Researcher: Which surface of this CheW-like domain-containing protein from Desulfobulbus sp. does the minibinder cover?
Target: METQSKEYSRSGKAVVIQMDGASEEDTSLFFLFTVNQVEEVLSEITLVEIPFAPEFIQGMCCWRGQVVPVIDIEKRFGLSGSTHTSSGRYLLVRTGAQDSTGGTQLLRCVFRVPDRIKVIQNVGDSSSIMPEKVGIKSSLVRGTFQQENDIFIVPDVASILEK
Starting binder: MEVEWEAYDSKGKVVVDIEFKNVDDEEKERIRSSFISFLSLKFFGAKLKSFKQGKDKLLIKIEVEHKYAKDFLKFLKQMLKFLKS

Here is the predicted structure of the unmutated complex.
Amino acid sequence: METQSKEYSRSGKAVVIQMDGASEEDTSLFFLFTVNQVEEVLSEITLVEIPFAPEFIQGMCCWRGQVVPVIDIEKRFGLSGSTHTSSGRYLLVRTGAQDSTGGTQLLRCVFRVPDRIKVIQNVGDSSSIMPEKVGIKSSLVRGTFQQENDIFIVPDVASILEK
Amino acid sequence: MEVEWEAYDSKGKVVVDIEFKNVDDEEKERIRSSFISFLSLKFFGAKLKSFKQGKDKLLIKIEVEHKYAKDFLKFLKQMLKFLKS
Repeated sequence: METQSKEYSRSGKAVVIQMDGASEEDTSLFFLFTVNQVEEVLSEITLVEIPFAPEFIQGMCCWRGQVVPVIDIEKRFGLSGSTHTSSGRYLLVRTGAQDSTGGTQLLRCVFRVPDRIKVIQNVGDSSSIMPEKVGIKSSLVRGTFQQENDIFIVPDVASILEK
Repeated sequence: MEVEWEAYDSKGKVVVDIEFKNVDDEEKERIRSSFISFLSLKFFGAKLKSFKQGKDKLLIKIEVEHKYAKDFLKFLKQMLKFLKS
């Protein structure tokens, strides 16, 4: 008998970030996170650079006594066209990741994102699309879907942290 | 908390021993989480060789490629500064 499901409502709020670059014609691209994944939105961080890191890794920062990686999300996805046209914001996110014993370990990172963050209710009617249609590696996303002229990318945070 | 570390050569690699003293369980978990996050990025060729917990101490042994050792130690000092704050 299973009376408890992990059904927290999908009708809950989502955090979306509109990308500065990589729009084609009338198409807008967004990153999408659940509100539960987002622990904090920060305007400033203290960054420690990592020598020889790929360009998408900005470094590490301190958050509540923890040292967490800082990743430029547009660069991680290869969407770095006009990322300098607006001031950035930082999104502290968390995800569960399975350790080698089958337990769940909580991973955290900071994404540097365009300062175009909105909280929305349900995306509404949408259809799944292949990530490759917008030039994105399927291994880095949990899904991509389209609603009218808007394309939403749901990042796989654990996969983004793995090289 | 107090932090001590030592680096030495071993077979073309550099081994860094890090000791945290006078750390409680919450501090140990924050330190562990931070090193796991860093090691997951696989920079400097860094590999975790051991992670041992004592009553009020934590011992971490990391191996890095010799060519990156200077840069790793520079980064480690800043990481340790964050962890002590």

Modeller: A largely hydrophobic patch of strands and loops. The binder's first helix lies along the target's Gly65 to Val67, the following loop meets Ile50 to Ile57, and its second helix covers Val48, Met60 and Val67. All structures and outcomes here are computed, so real binding may differ. Each variant is compared with the reference, the best design so far.

Researcher: What does F43L do to the binder?

Modeller: Predicted affinity is much higher, making this the reference. In the loop, Phe43 touches the target's Ile50, Ala53, Pro54 and Ile57, while leucine keeps just Ile50 and Ala53. Lost contacts don't explain a gain, though a smaller, flexible side chain may fit more easily.

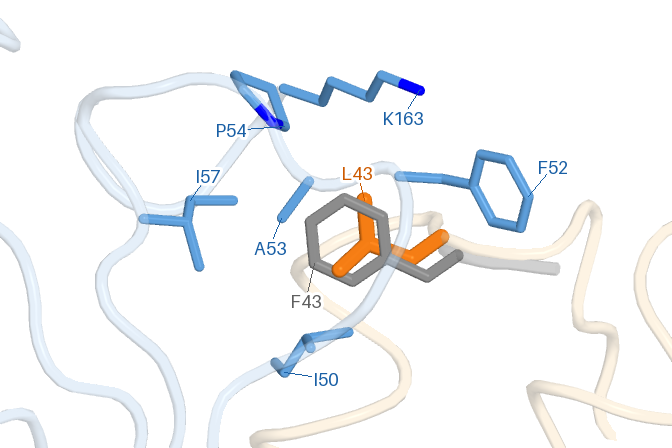
F43L near the target's Ile50, Ala53, Pro54 and Ile57, with the old side chain gray, the new one orange and target residues blue. In every panel, a dashed line is a polar contact in that particular model; only those that persist from model to model count as bonds in the text.

Researcher: And I36E?

Modeller: The calculation is essentially indifferent, so Ile36 stays. Either side chain rests against the target's Gln105 from the first helix, suggesting that this polar neighbor needs no hydrophobic partner.

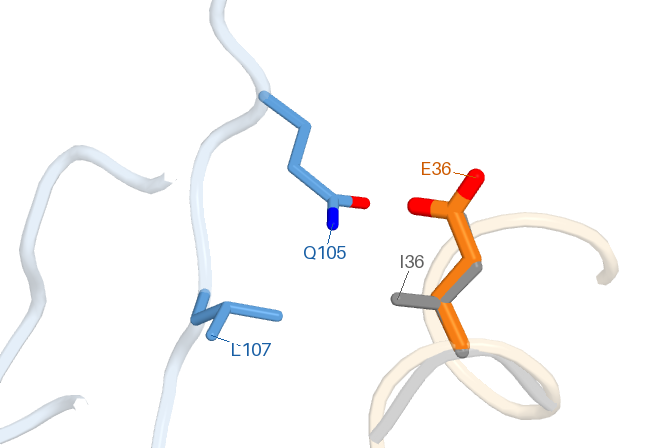
I36E beside the target's Gln105 and Leu107.

Researcher: How does I36Q/L41V/L83T fare?

Modeller: It is strongly disfavored by the calculation. Gln36 adds a hydrogen bond to the target's Gln105, and Val41 keeps leucine's partners, Ile57, Pro69 and Leu161. But Thr83, in the second helix, only grazes the Val67 that leucine covered, and contacts with the target's Val48, Pro51 and Pro69 disappear elsewhere. Shrinking both leucines may loosen the hydrophobic fit, though neither is isolated.

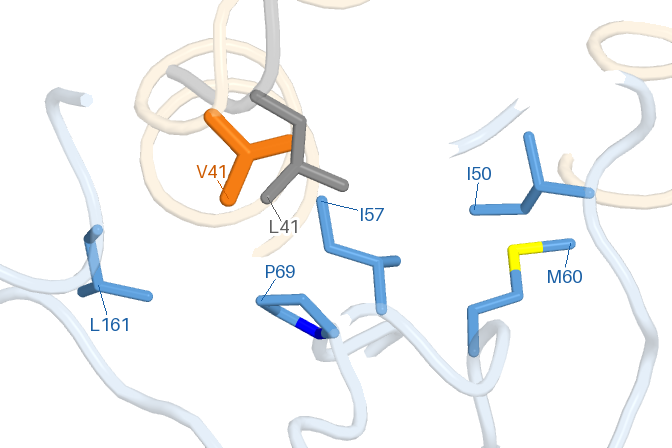
L41V among the target's Ile57, Pro69 and Leu161.

Researcher: What about R30V/S34R/M79F?

Modeller: Predicted affinity is far lower, and the model cannot place the binder reliably. In the reference, Arg30 and Ser34 hydrogen-bond to the target's backbone at Gly65 and Val67 respectively, and Met79 touches Val67. Valine cannot make such a side-chain bond, and arginine or phenylalanine might crowd the strand, but the cause is unresolved.

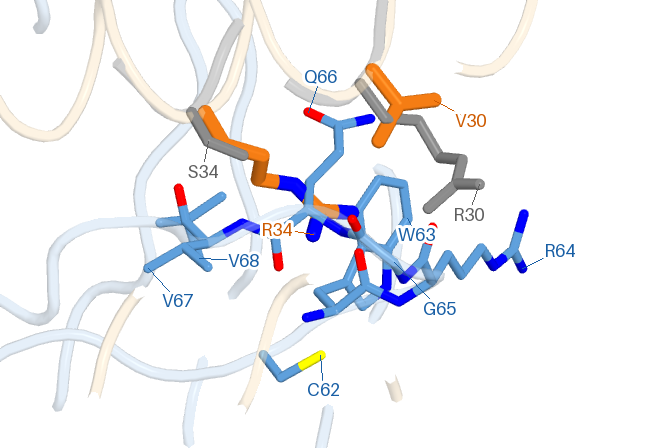
S34R and R30V laid onto the reference pose, near the target's Gly65, Gln66 and Val67.

Researcher: And R30N alone?

Modeller: The calculation favors it, and it becomes the reference. Asparagine stays against the target's Gly65 and Gln66, trading arginine's backbone hydrogen bond at Gly65 for one to Gln66. A short polar side chain probably suits this spot in the first helix.

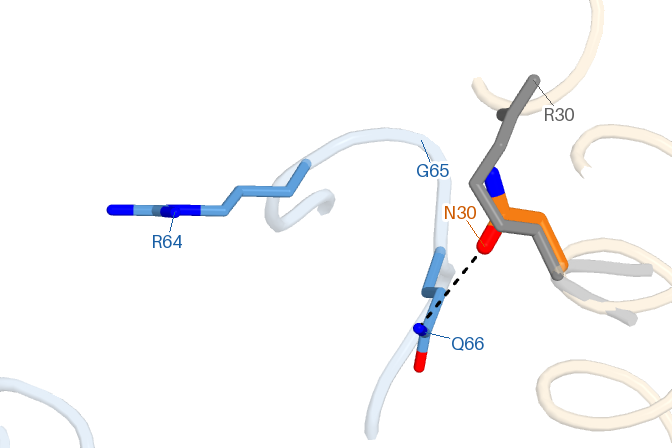
R30N beside the target's Arg64, Gly65 and Gln66.

Researcher: What happens with F82W?

Modeller: Predicted affinity hardly moves, so the reference stands. From the second helix, both rings touch the target's Val48, Cys61, Cys62 and Val67, and tryptophan exchanges Thr46 for Met60. The binder's Leu43 gains Ile57 while its Phe75 loses Val48. Extra bulk seems merely to redistribute contact.

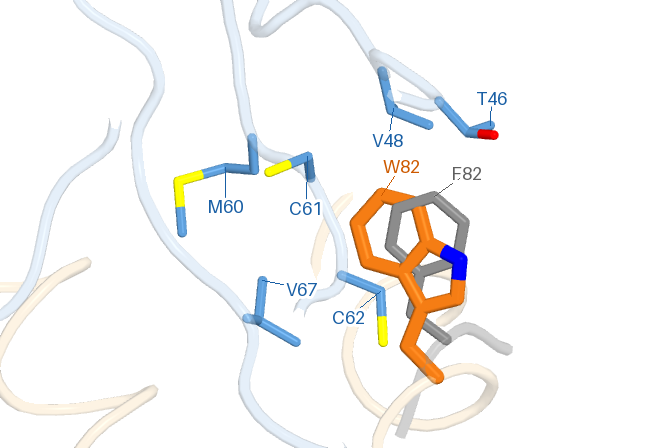
F82W by the target's Val48, Met60, Cys61, Cys62 and Val67.

Researcher: And S37N/F82L?

Modeller: This pair has higher predicted affinity and is carried forward. In the first helix, Ser37 merely touches the target's Pro69, whereas asparagine also hydrogen-bonds to the backbone of Val67 and Arg108. Leu82 keeps phenylalanine's partners except Thr46. The binder's Ser33, Ser40 and Lys42 newly reach Gln66, Leu107 and Glu162, respectively. An amide bridging two strands is a plausible benefit, but the substitutions share the credit.

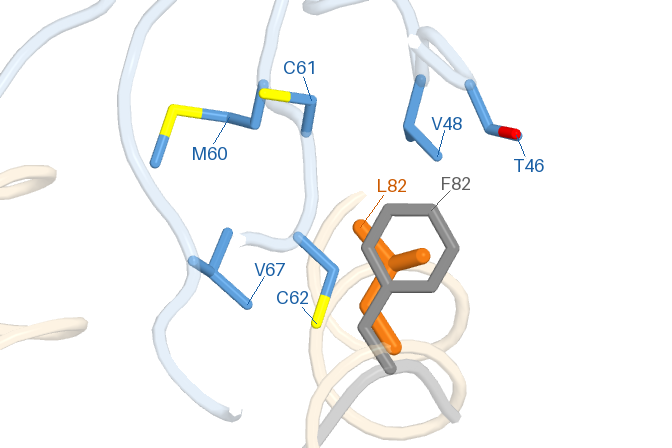
F82L by the target's Thr46, Val48, Cys61, Cys62 and Val67.

Researcher: What comes of I36R/F44Y/K67E?

Modeller: No appreciable change in predicted affinity, and none is kept. Arg36 adds hydrogen bonds to the target's Gln105 and the Leu106 backbone. In the loop, Tyr44 retains phenylalanine's contact with Ile50 and hydrogen-bonds to the Pro51 backbone. Binder position 67 has no lasting contact either way, and Phe75 loses the target's Val48. New hydrogen bonds may only replace those made with water.

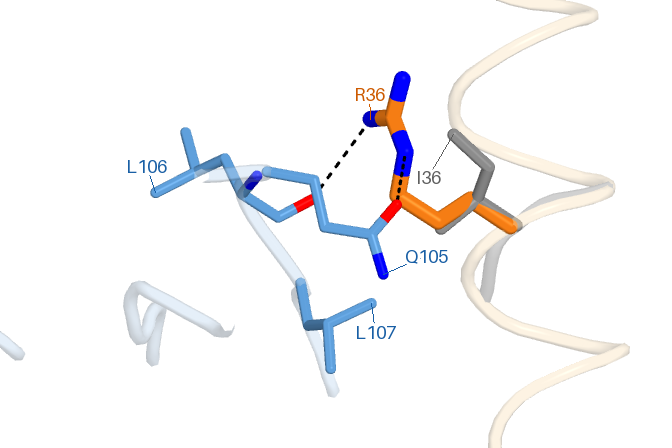
I36R beside the target's Gln105, Leu106 and Leu107.

Researcher: And D71Y?

Modeller: It comes out about level in the calculation, so Asp71 remains. Both side chains meet the target's Pro51 and Phe52 from the second helix. A ring could suit those neighbors, but it finds no new partner, and the binder's loop loses contact with the target's Glu162 and Lys163.

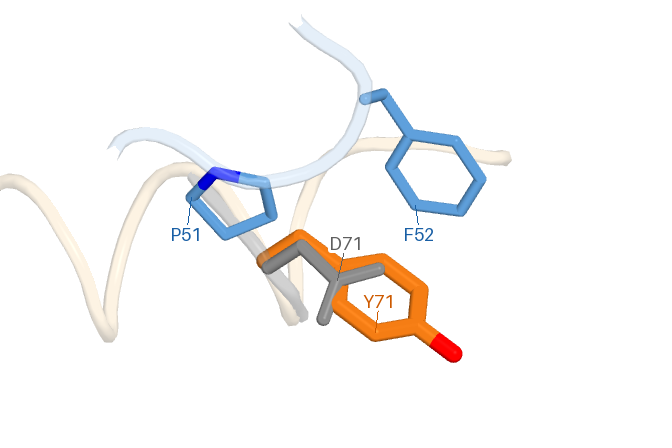
D71Y next to the target's Pro51 and Phe52.

Researcher: How about F38V/F44Y/F75M?

Modeller: Predicted affinity rises, and all three enter the reference. Position 38, in the first helix, only brushes the target before and after. Tyr44 again bonds to the target's Pro51 backbone. In the second helix, Met75 keeps phenylalanine's Ile50 and Met60 but not Val48. The binder's Lys74 gains Pro51 and Met79 gains Met60, while Asn37 shifts from Pro69 to Val68 and Leu43 leaves Ile50 and Ala53. F44Y also appeared in a neutral variant, so removing bulky rings may be what lets the helices settle, though nothing isolates that.

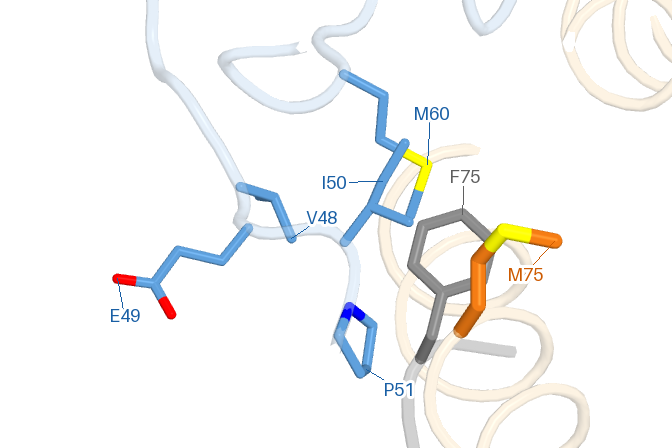
F75M near the target's Val48, Ile50 and Met60.

Researcher: What does N30Q/S34F/K42H give?

Modeller: The calculation disfavors it heavily and finds no dependable binding arrangement. In the reference, Asn30 touches the target's Gly65 and Gln66, Ser34 bonds to the Val67 backbone, and the loop's Lys42 touches Glu162. Both variants enlarging Ser34 lose their placement, suggesting little room there, although each carries other substitutions.

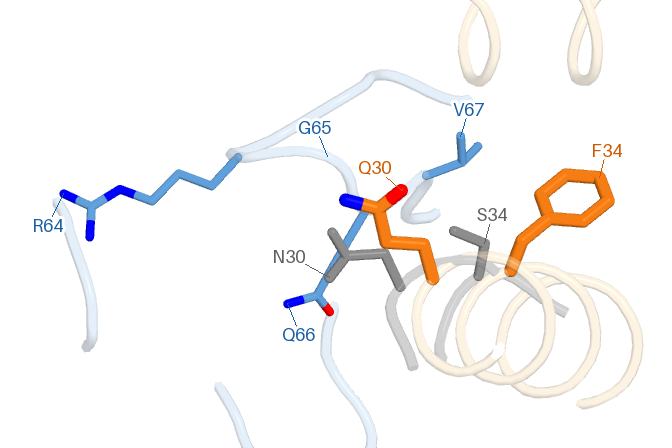
N30Q and S34F near the target's Gly65, Gln66 and Val67.

Researcher: And K42L/M79Y/L82V?

Modeller: Predicted affinity drops sharply. Leu42 gives up the target's Glu162, Tyr79 keeps methionine's Met60 and Val67, and Val82 loses Met60 and Cys61. Contacts with the target's Leu107 and Pro51 also go. Valine may be too short for this patch and is a poorer helix former, while tyrosine may crowd it; their effects cannot be separated.

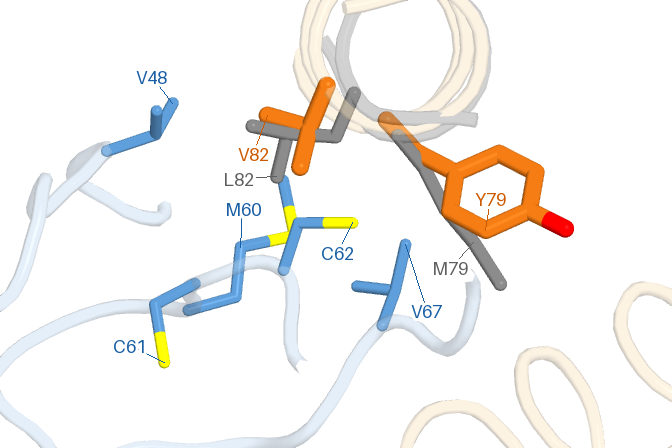
L82V and M79Y by the target's Val48, Met60, Cys61, Cys62 and Val67.

Researcher: What about N37L?

Modeller: It is disfavored by the calculation, so Asn37 stays. Leucine touches the target's Val68, Leu107 and Arg108 but cannot reproduce asparagine's hydrogen bonds to the Val67 and Arg108 backbone. The binder's Ile36, Ser40 and Lys42 also lose their contacts. Being a single substitution, this supports the amide's role as an anchor.

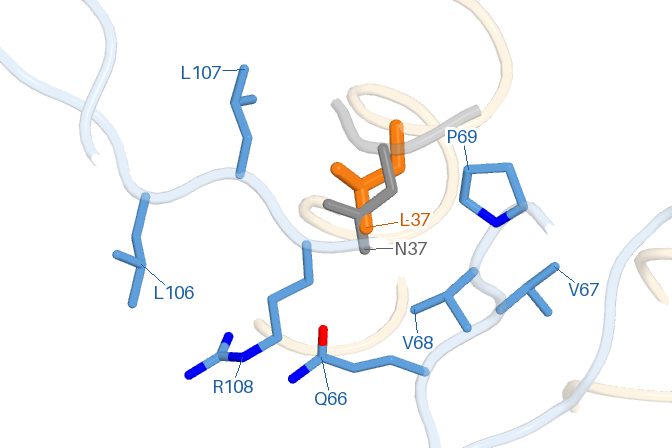
N37L among the target's Val67, Val68, Leu107 and Arg108.

Researcher: And L41M?

Modeller: Predicted affinity is about the same, leaving Leu41 in place. Methionine keeps the target's Ile57 and Pro69, swaps Leu161 for Ile50, and makes a main-chain hydrogen bond with Lys163. Similarly sized hydrophobic side chains appear interchangeable here.

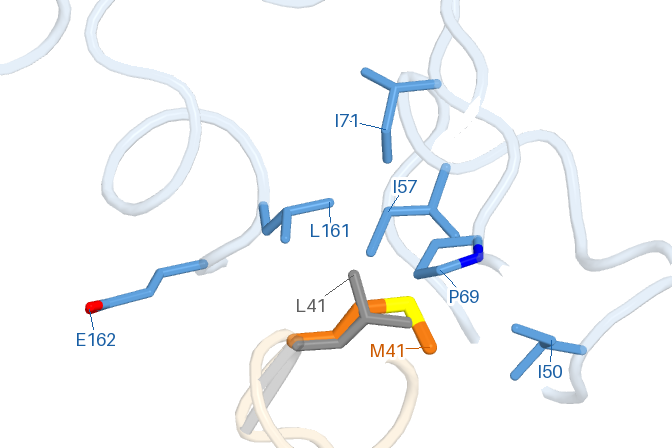
L41M among the target's Ile50, Ile57, Pro69 and Leu161.

Researcher: How does I36Q/K42G/Q78R compare?

Modeller: Neither favored nor disfavored, it leaves the reference unchanged. Gln36 again bonds to the target's Gln105, and Gly42 loses Glu162. In the second helix, Arg78 keeps glutamine's contact with Val48 and bonds to the Glu49 backbone. Unless effects cancel, Lys42 is dispensable and I36Q is unlikely to explain the earlier large loss.

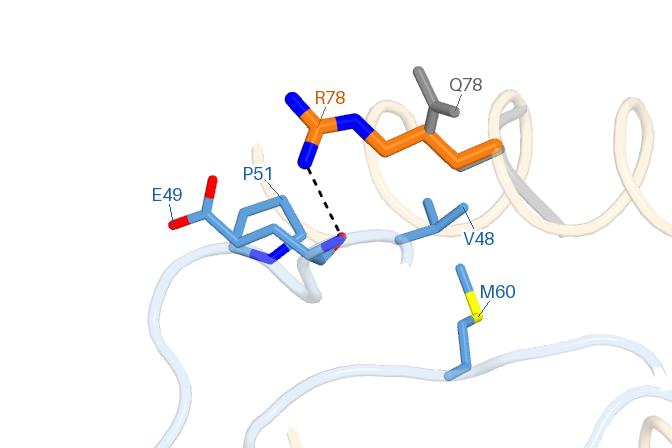
Q78R near the target's Val48 and Glu49.

Researcher: And N30D?

Modeller: The calculation sees little difference, so Asn30 is retained. Aspartate touches the same target residues, Gly65 and Gln66, and restores a hydrogen bond to Gln66 that asparagine no longer makes in this reference. Compact polar shape may matter more than charge or that bond.

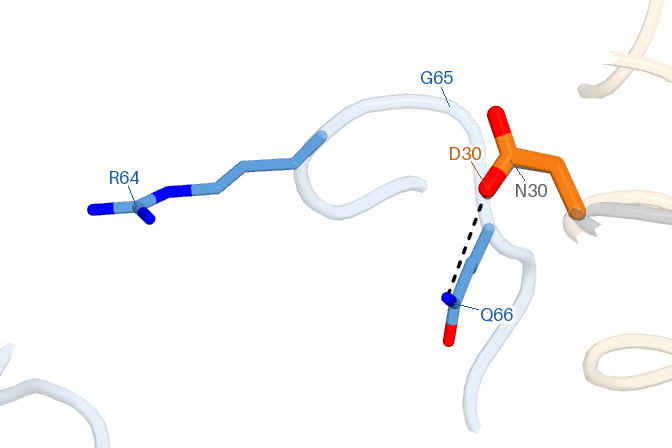
N30D beside the target's Arg64, Gly65 and Gln66.

Researcher: What does S40R do?

Modeller: It leaves predicted affinity roughly unchanged and is not adopted. From the first helix, arginine keeps serine's contact with the target's Leu107, reaches Leu161 and forms a salt bridge with Glu162. The binder's Asp71 gains Pro51 while Asn37 loses Val68. Immobilizing and desolvating a long charged side chain may offset the bridge.

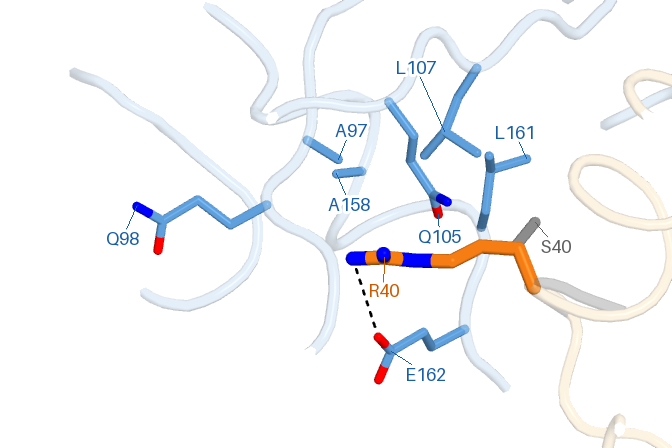
S40R near the target's Leu107, Leu161 and Glu162.

Researcher: Which design is best overall?

Modeller: The one carrying R30N/S37N/F38V/F43L/F44Y/F75M/F82L, with a confidently modelled interface and much higher predicted affinity than the start.
Final binder: MEVEWEAYDSKGKVVVDIEFKNVDDEEKENIRSSFINVLSLKLYGAKLKSFKQGKDKLLIKIEVEHKYAKDFLKMLKQMLKLLKS

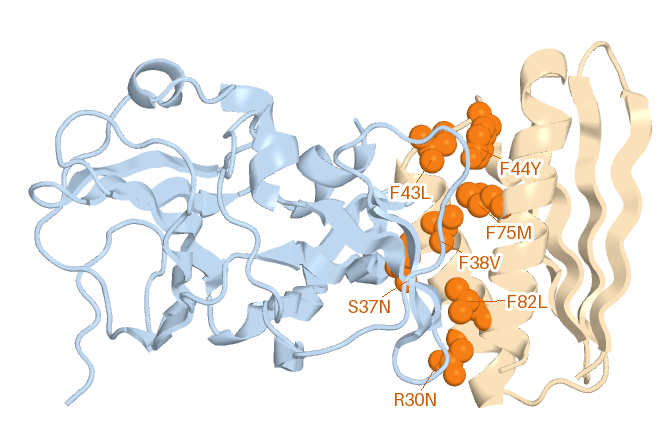
The final complex, with the target pale blue, the binder pale orange and side chains that differ from the start as orange spheres.

Researcher: So what does this target want from a binder?

Modeller: The predictions favor compact polar side chains along the first helix: asparagine or aspartate at binder position 30, serine at 34 and asparagine at 37, the latter two bonding to the target's backbone at Val67 and Arg108.

Over the hydrophobic patch, they favor medium, flexible side chains. Binder Leu41 and Leu43 meet the target's Ile57, while Met75, Met79, Leu82 and Leu83 together cover Val48, Ile50, Met60 to Cys62 and Val67. Tyr44 holds the edge at Ile50 and Pro51. Extra hydrogen bonds or charge at binder positions 36, 40 and 78 bring no evident gain.

The predictions argue against leucine at 37 and phenylalanine at 43. Less certainly, because these changes come in combinations, they disfavor bulk at 34, aromatic rings at 79, and short branched side chains at 41, 82 or 83.